Q: What chemical problem does this site pose?

A: The target, an alphaproteobacterial gamma-glutamylcyclotransferase family protein, presents strands and loops that mix nonpolar and charged side chains. A nanobody must cover the greasy parts while leaving polar groups with partners or water. All structures and all gains, losses and ties described here are computed, not measured.

Q: The target sequence is: MTHRVFVYGTLKSGFPNHHLLKGCECFGGAASVPTYKMIENGFPVILPDPQGKPLAGEIYTVDDETLARLDRLEREGSSYDRKLIDVTLQLASGERLPTKAFIYVGREERFGRAFARGPFYETVNERGELDWKAGA

The starting nanobody is: DVQLVESGGGLVQAGGSLGLSCAASGTTISNNYVGWYRQAPGKQREMVATSFDGIPPKYADSAKGRFTISRDNAKNTVYLQMNSLKPEDTAVYYCNYIRFNPGKPGTQYWGQGTQVTVSS

Predicted complex (target, then binder):
């Protein structure tokens, strides 16, 4: 069975954990439809926030085995939750195509105090989407 | 290199049917956005139908109920079945495949098109 996963952090191409996606088909640049705030502590953590921003990222197609490896990396059910969200694929023409993908979102029980303190990661791309740049 | 070849166009009487096909090479169509667009003389190219695994096909309002997009991943081919054709369906029909690369916007590839002419 195959799944789409939207990655915005260390799993992106050129980033430390990308090797877990070796051999997976990429659907290029994408953006989340829901909005989030982001903090950084060596790696990005997001929580949903209506005053946040869309995320820039990439979508990969993964099988069940790879999805299980990603769940272990993200400590699914403990540190992060895997959720199905609406995303858009960016075309060079400027057109955006809707689809759905899993995202890993920080658990409020785990990260809510850190989010209350800030500071928030605020680097955005030209479309106003949060664009995490490792070690920035 | 990606290459898309449309076929199945022609002259058909109003109320008739045509099946278009688009053979892809240099890439696979499985788990990708594929679609059909059309362009009538003096008009902009418009979407007719799109298909992406895991979501329902999307159709232009003018095509709903009359046109069906489908694919055969083993033959690497996308189809458009057009029924109840009207003179306003007259256009060059293009198939479209989107190639994605990490961190970059997707690139649309187009075939050369196949002419569909619907006579009254």
């Amino acid at each position: 069975m195959t799944h789409r996963v939207f990655v915005y952090g260390t799993l992106k191409s050129g980033f430390p954990n990308h090797h877990l996606l070796k051999g997976c088909e990429c659907f290029g640049g994408a953006a989340s439809v829901p909005t989030y705030k982001m903090i950084e502590n060596g790696f990005p953590v997001i929580l949903p926030d209506p005053q946040g921003k869309p995320l820039a990222g990439e979508i990969y197609t993964v099988d069940d085995e790879t999805l299980a490896r990603l769940d272990r990396l993200e400590r699914e059910g403990s540190s992060y939750d895997r959720k199905l969200i609406d995303v858009t694929l960016q075309l060079a023409s400027g057109e955006r195509l809707p689809t759905k993908a899993f995202i890993y979102v920080g658990r409020e029980e785990r990260f809510g105090r850190a989010f209350a303190r800030g500071p928030f990661y605020e680097t955005v791309n030209e479309r106003g989407e949060l664009d995490w740049k490792a070690g920035a | 290199d990606v290459q898309l070849v449309e076929s199945g166009g022609g002259l058909v009487q109003a109320g008739g049917s045509l099946g278009l096909s688009c053979a892809a090479s240099g890439t696979t169509i499985s788990n990708n956005y594929v679609g059909w667009y059309r362009q009538a003389p003096g008009k902009q190219r418009e979407m007719v139908a799109t298909s992406f695994d895991g979501i329902p096909p999307k159709y232009a309002d003018s095509a709903k109920g009359r046109f069906t997009i489908s694919r055969d991943n083993a033959k690497n081919t996308v189809y458009l079945q057009m029924n109840s054709l009207k003179p306003e369906d007259t256009a060059v029909y293009y198939c479209n495949y989107i190639r994605f690369n990490p961190g970059k916007p997707g690139t649309q590839y187009w075939g050369q098109g196949t002419q569909v002419t619907v006579s009254s």

Numbering runs sequentially along each chain, and mutations are always the binder's. How does G54Y/N101L fare?

A: It is predicted to be neutral. Like the start, this variant with bulkier CDR2 and CDR3 side chains has no reliable placement on the target, so there are no contacts to compare. The start remains the parent sequence.

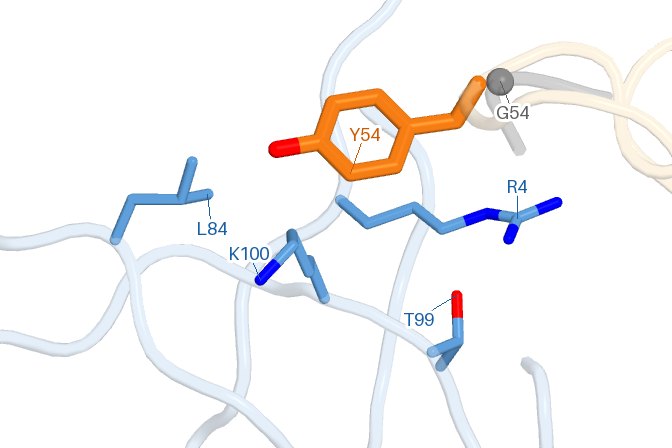
G54Y near target R4, L84, T99 and K100; close-ups show old side chains in gray, new ones in orange and target residues in blue. Only one of the repeated predictions is pictured each time, with dashes for its possible hydrogen bonds; a bond that most other predictions lack is treated as absent in the text.

Q: What about F100W, in CDR3?

A: It comes out far ahead in the prediction and becomes the parent sequence. A defined complex emerges, with W100 lying against target F27, L89 and L91. The larger indole ring probably covers this hydrophobic patch more fully than phenylalanine can.

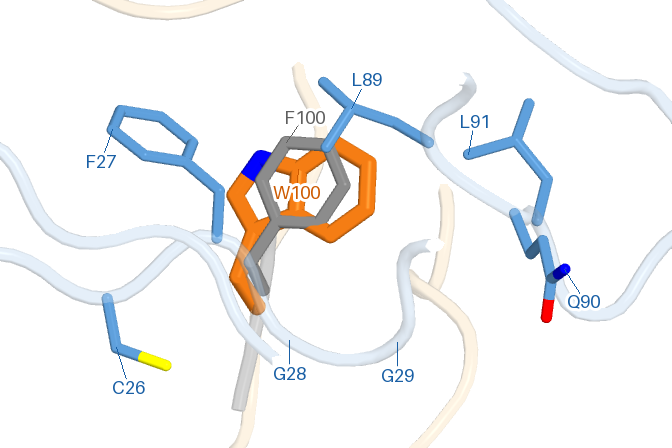
F100W with target F27, G28, L89 and L91.

Q: What does I98T/G103R do in the same loop?

A: The calculation strongly disfavors it. I98 rests on target L91, which threonine only grazes. R103 trades glycine's backbone hydrogen bond to target E58 for a salt bridge, bonds to the target's S13 backbone and touches its F15, but approaches its like-charged K12. Binder Y33 also loses contact with target L89 and P98. New polar contacts evidently need not offset lost packing, though neither mutation is isolated.

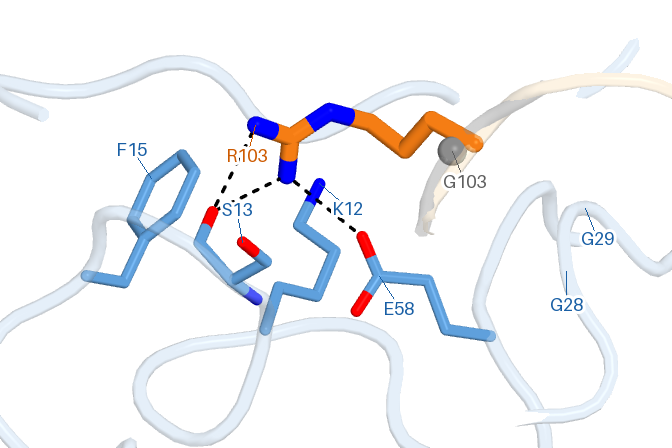
G103R with target K12, S13, F15 and E58.

Q: And I98E alone?

A: It is predicted to be highly damaging, and the binder no longer docks convincingly. Replacing isoleucine with a carboxylate beside target L91 likely costs both hydrophobic contact and hydration.

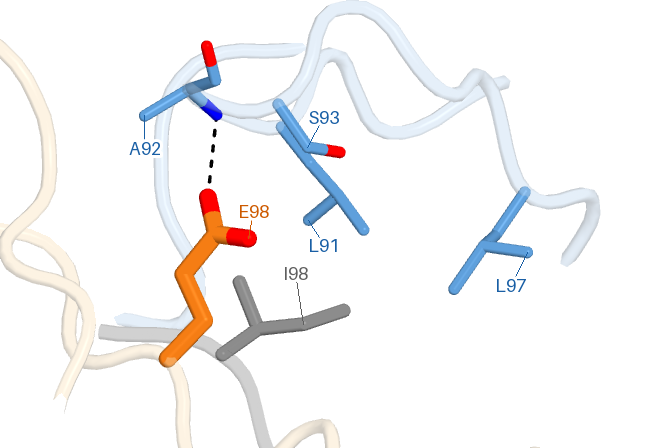
I98E with target L91, A92, S93 and L97.

Q: How does F52Y/G103P compare?

A: It falls far behind in the prediction, with no dependable binding mode. In the parent sequence, CDR2's F52 contacts target R4, F27 and T99, while the G103 backbone bonds to target E58. Proline lacks an amide hydrogen and restricts the backbone, which could disrupt that arrangement.

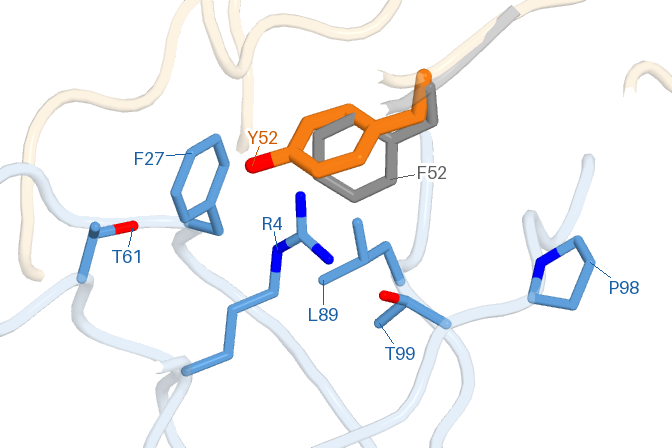
F52Y, overlaid on the earlier design's pose, with target R4, F27 and T99.

Q: What happens with F52Y by itself?

A: It is predicted to be tolerated, without displacing the parent sequence. Tyrosine gives up target F27 but stays against target R4 and T99 and hydrogen-bonds to both, while binder I55 settles onto that threonine. This apparently even exchange points to G103P as the main liability in the previous trial.

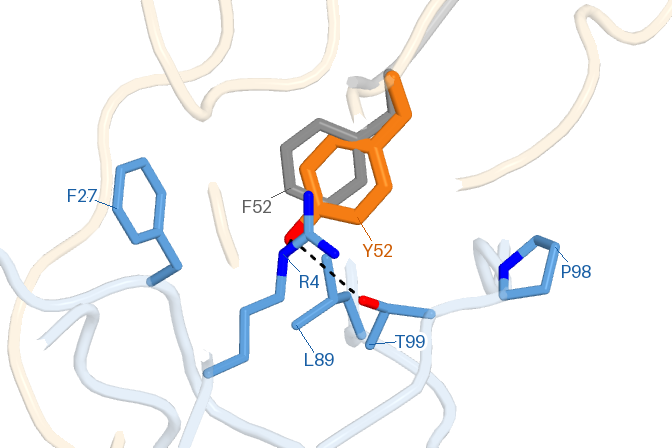
F52Y with target R4, F27 and T99.

Q: What comes of I55D/N101E?

A: The pair is predicted to be beneficial and is carried forward. In CDR2, I55 only brushes target P98 and T99, whereas aspartate forms a salt bridge with target R4 and a hydrogen bond to its T99. CDR3 position 101 stays peripheral, near target G28 and G29. The contacts suggest D55 matters more, but this trial cannot separate the mutations.

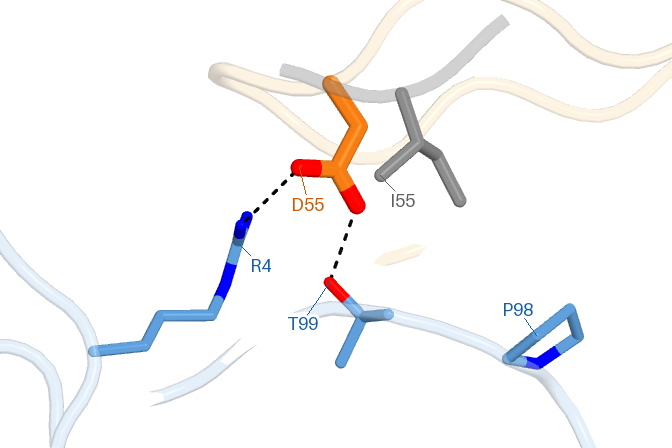
I55D with target R4, P98 and T99.

Q: How about Y33R/P105G?

A: It is far inferior by the score, and the placement becomes uncertain. Y33 in CDR1 lies against target L97, and P105 in CDR3 against target Q90, L91 and A92. A charge beside the leucine, or a looser loop stripped of its proline ring, could each be responsible.

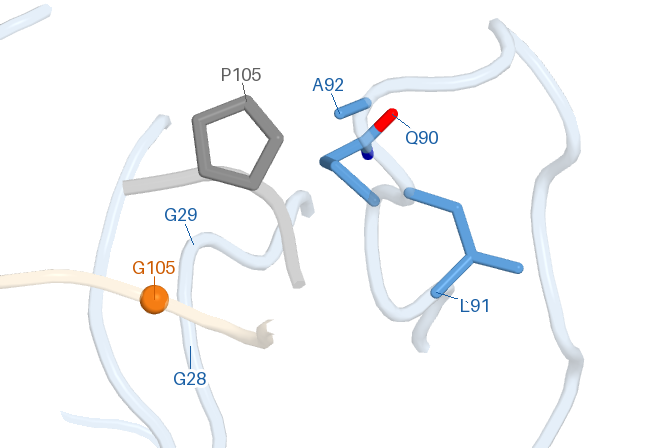
P105G, overlaid on the earlier design's pose, with target Q90, L91 and A92.

Q: What is the result of W100V/P102Y?

A: This CDR3 pair is predicted to be severely deleterious, leaving no trustworthy complex. Valine is probably too short to span target F27, G28, L89 and L91 as tryptophan does. Tyrosine also replaces a rigid proline nestled against target S13 and C26, so the cause is ambiguous.

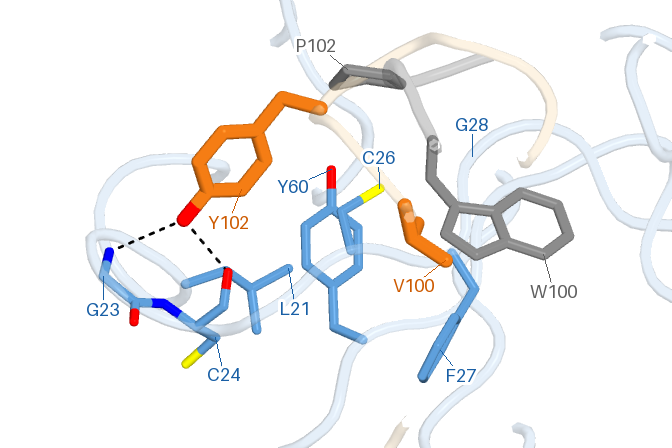
W100V/P102Y with target C26, F27, G28 and Y60.

Q: And Y33V/K58R?

A: The calculation favors it, making it the new parent sequence. V33 touches target L97 just as tyrosine does, and CDR2's R58 touches target P98 just as lysine does. These unchanged contacts explain neither the gain nor which mutation supplies it.

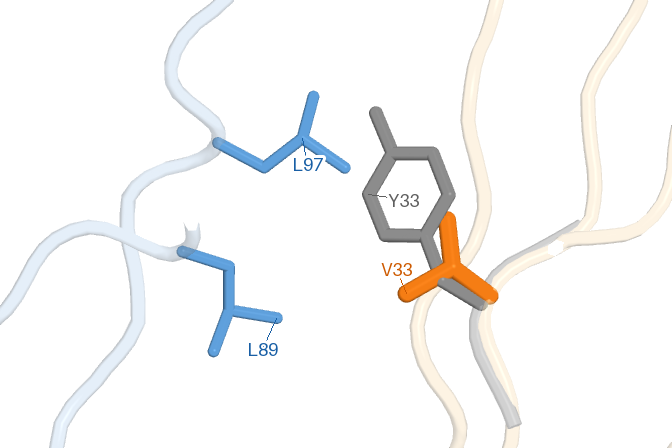
Y33V with target L89 and L97.

Q: Where does W100M/P105M land?

A: Far behind in the prediction. M105 keeps proline's partners, but M100 reaches only target F27 and G28, missing its L89 and L91. Binder N32 loses target F27, binder P102 loses target S13, and the backbone bond between binder G103 and target G28 disappears. Exchanging two rings for flexible chains may loosen CDR3 as a whole.

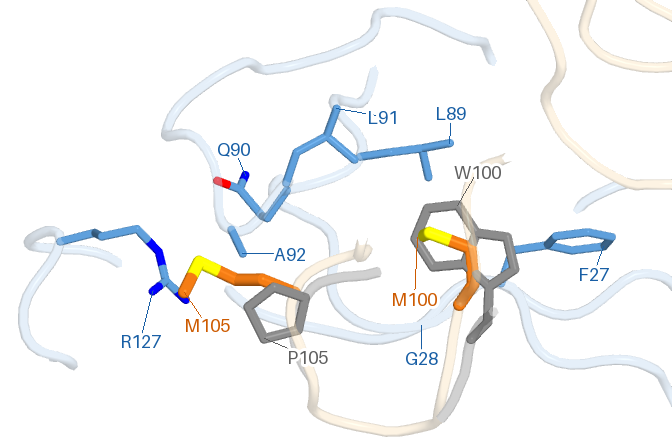
W100M/P105M with target F27, L89, Q90, L91 and A92.

Q: What does the reversion D55I do?

A: It is predicted to be deleterious. The salt bridge to target R4 and hydrogen bond to its T99 give way to glancing contacts, and binder N32 slips off target F27. This single change supports a role for the aspartate itself, plausibly through charge complementarity.

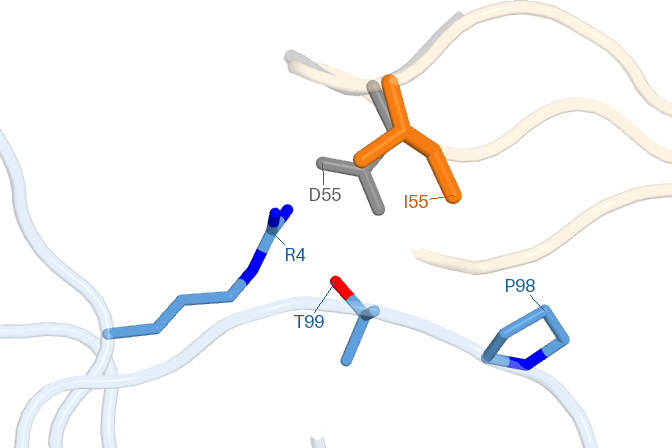
D55I with target R4, P98 and T99.

Q: How does F52Q/E101Q do?

A: It is inferior by the score. F52 sits against target R4, F27, L89 and T99, whereas glutamine loses F27 and merely skims the rest. Position 101 remains marginal, and binder G103 loses its bond to target G28. The missing ring is the likelier cause, though it is not isolated.

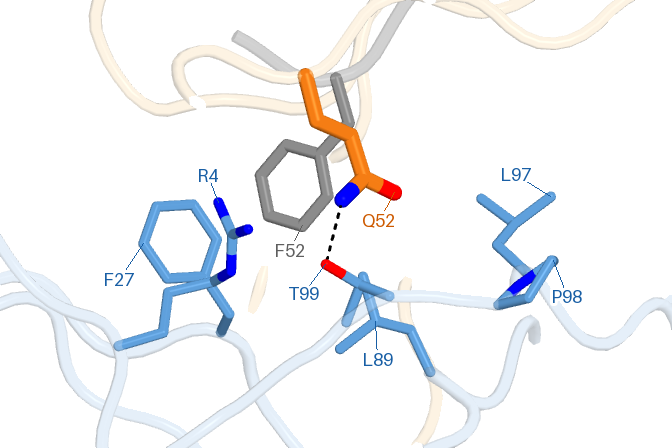
F52Q with target R4, F27, L89 and T99.

Q: What about F52D/D53E, both in CDR2?

A: It is heavily disfavored by the calculation. D52 gains a salt bridge to target R4 but gives up the ring's packing, while E53 loses the backbone hydrogen bond that D53 makes to that arginine. The binder's N32 and G103 also lose their links to target F27 and G28. Charge pairing seems a poor substitute for that fit.

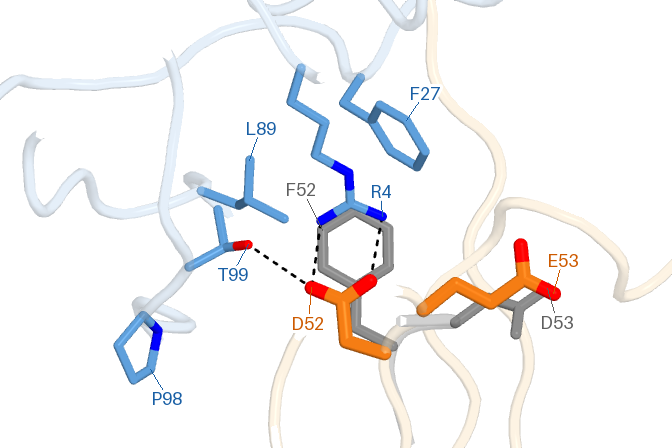
F52D/D53E with target R4, F27, L89 and T99.

Q: And N31I/F52E?

A: The pair is predicted to be very damaging, with no credible docking. N31 in CDR1 has only marginal contact with target E25 and F27, so suspicion falls mainly on placing a carboxylate in the largely nonpolar seat of F52.

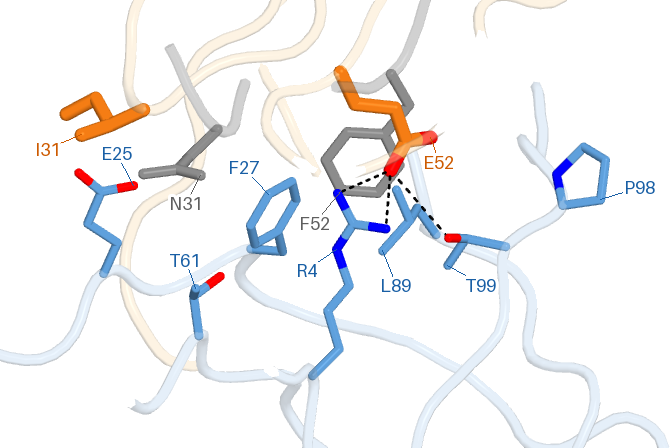
N31I/F52E with target R4, E25, F27 and L89.

Q: How does F52R/W100F turn out?

A: It comes out far behind in the prediction. R52 still contacts target R4 and F27, but loses L89 and T99 and brings positive charges together. F100 keeps tryptophan's partners with a smaller ring. The same N32 and G103 links vanish from the binder. Repulsion and reduced coverage may both contribute.

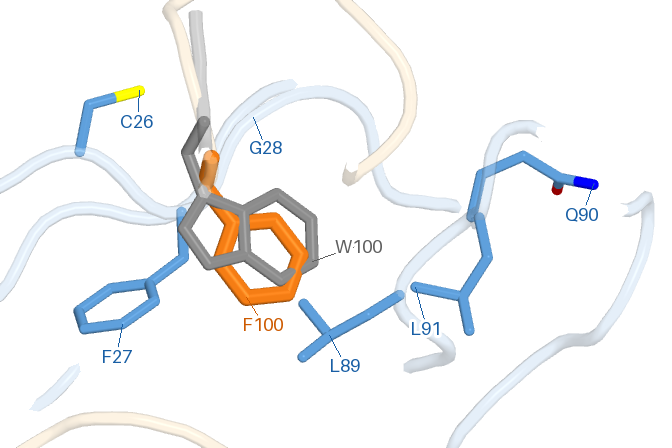
W100F with target F27, G28, L89 and L91.

Q: What follows from F52G/Q108N?

A: The calculation disfavors it by a wide margin. G52 makes no lasting target contact, and in CDR3 the shorter N108 leaves target L91 and just brushes its S93. Binder N31 gains a hydrogen bond to target E25 and contact with its F27, and binder D55 presses on target T99, but these apparently cannot replace the lost packing.

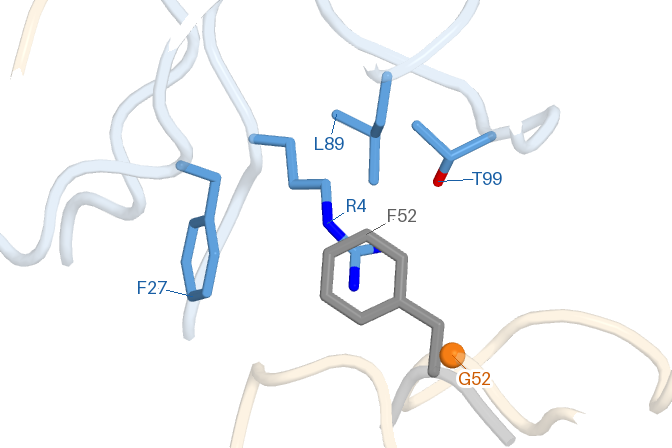
F52G with target R4, F27, L89 and T99.

Q: What is the effect of G106L?

A: It is predicted to be strongly deleterious, and no well-defined complex remains. G106 in CDR3 hydrogen-bonds, backbone to backbone, with target Q90 and A92. Leucine may crowd this close approach or disfavor the loop shape it requires.

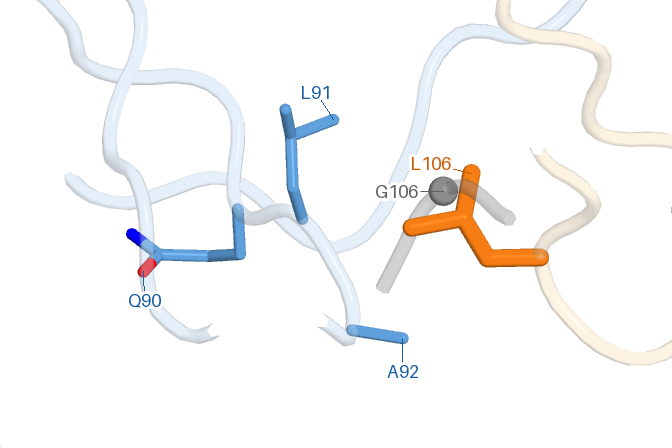
G106L, overlaid on the earlier design's pose, with target Q90, L91 and A92.

Q: Which design is best overall?

A: The one carrying Y33V/I55D/K58R/F100W/N101E, which is far superior to the start by the score and has a confidently predicted interface: DVQLVESGGGLVQAGGSLGLSCAASGTTISNNVVGWYRQAPGKQREMVATSFDGDPPRYADSAKGRFTISRDNAKNTVYLQMNSLKPEDTAVYYCNYIRWEPGKPGTQYWGQGTQVTVSS

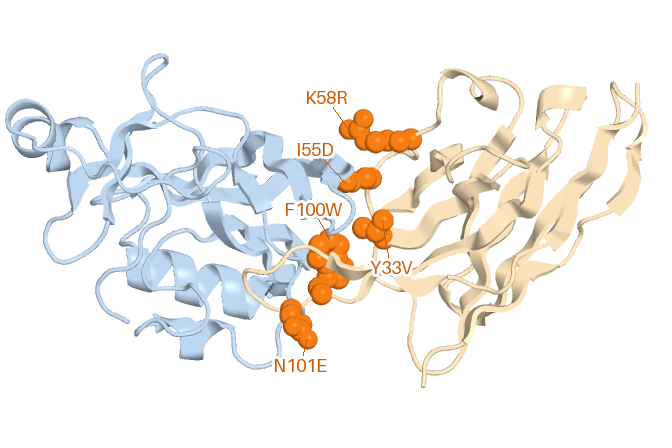
The whole final complex, with the target pale blue, the binder pale orange and side chains that differ from the start as orange spheres.

Q: What does this target want from a binder?

A: The predictions favor covering target F27, L89 and L91 with a large aromatic at binder position 100, best tryptophan among those tried, supported by hydrophobic I98 and a phenylalanine or tyrosine at 52. They favor aspartate at 55, facing target R4 and T99.

The modelled CDR3 also binds through its backbone, with G103 and K104 bonding to target G28 and G29, and G106 to target Q90 and A92. That argues for keeping these glycines and the neighboring P102 and P105, although only G106 is changed on its own. At the edges, binder V33, R58 and framework Y37 meet target L97, P98 and E95, respectively.

The calculations discourage charge at binder 98, bulk at 106 and, judging partly from paired mutations, smaller side chains at 100 or nonaromatic ones at 52, even when a salt bridge comes in exchange.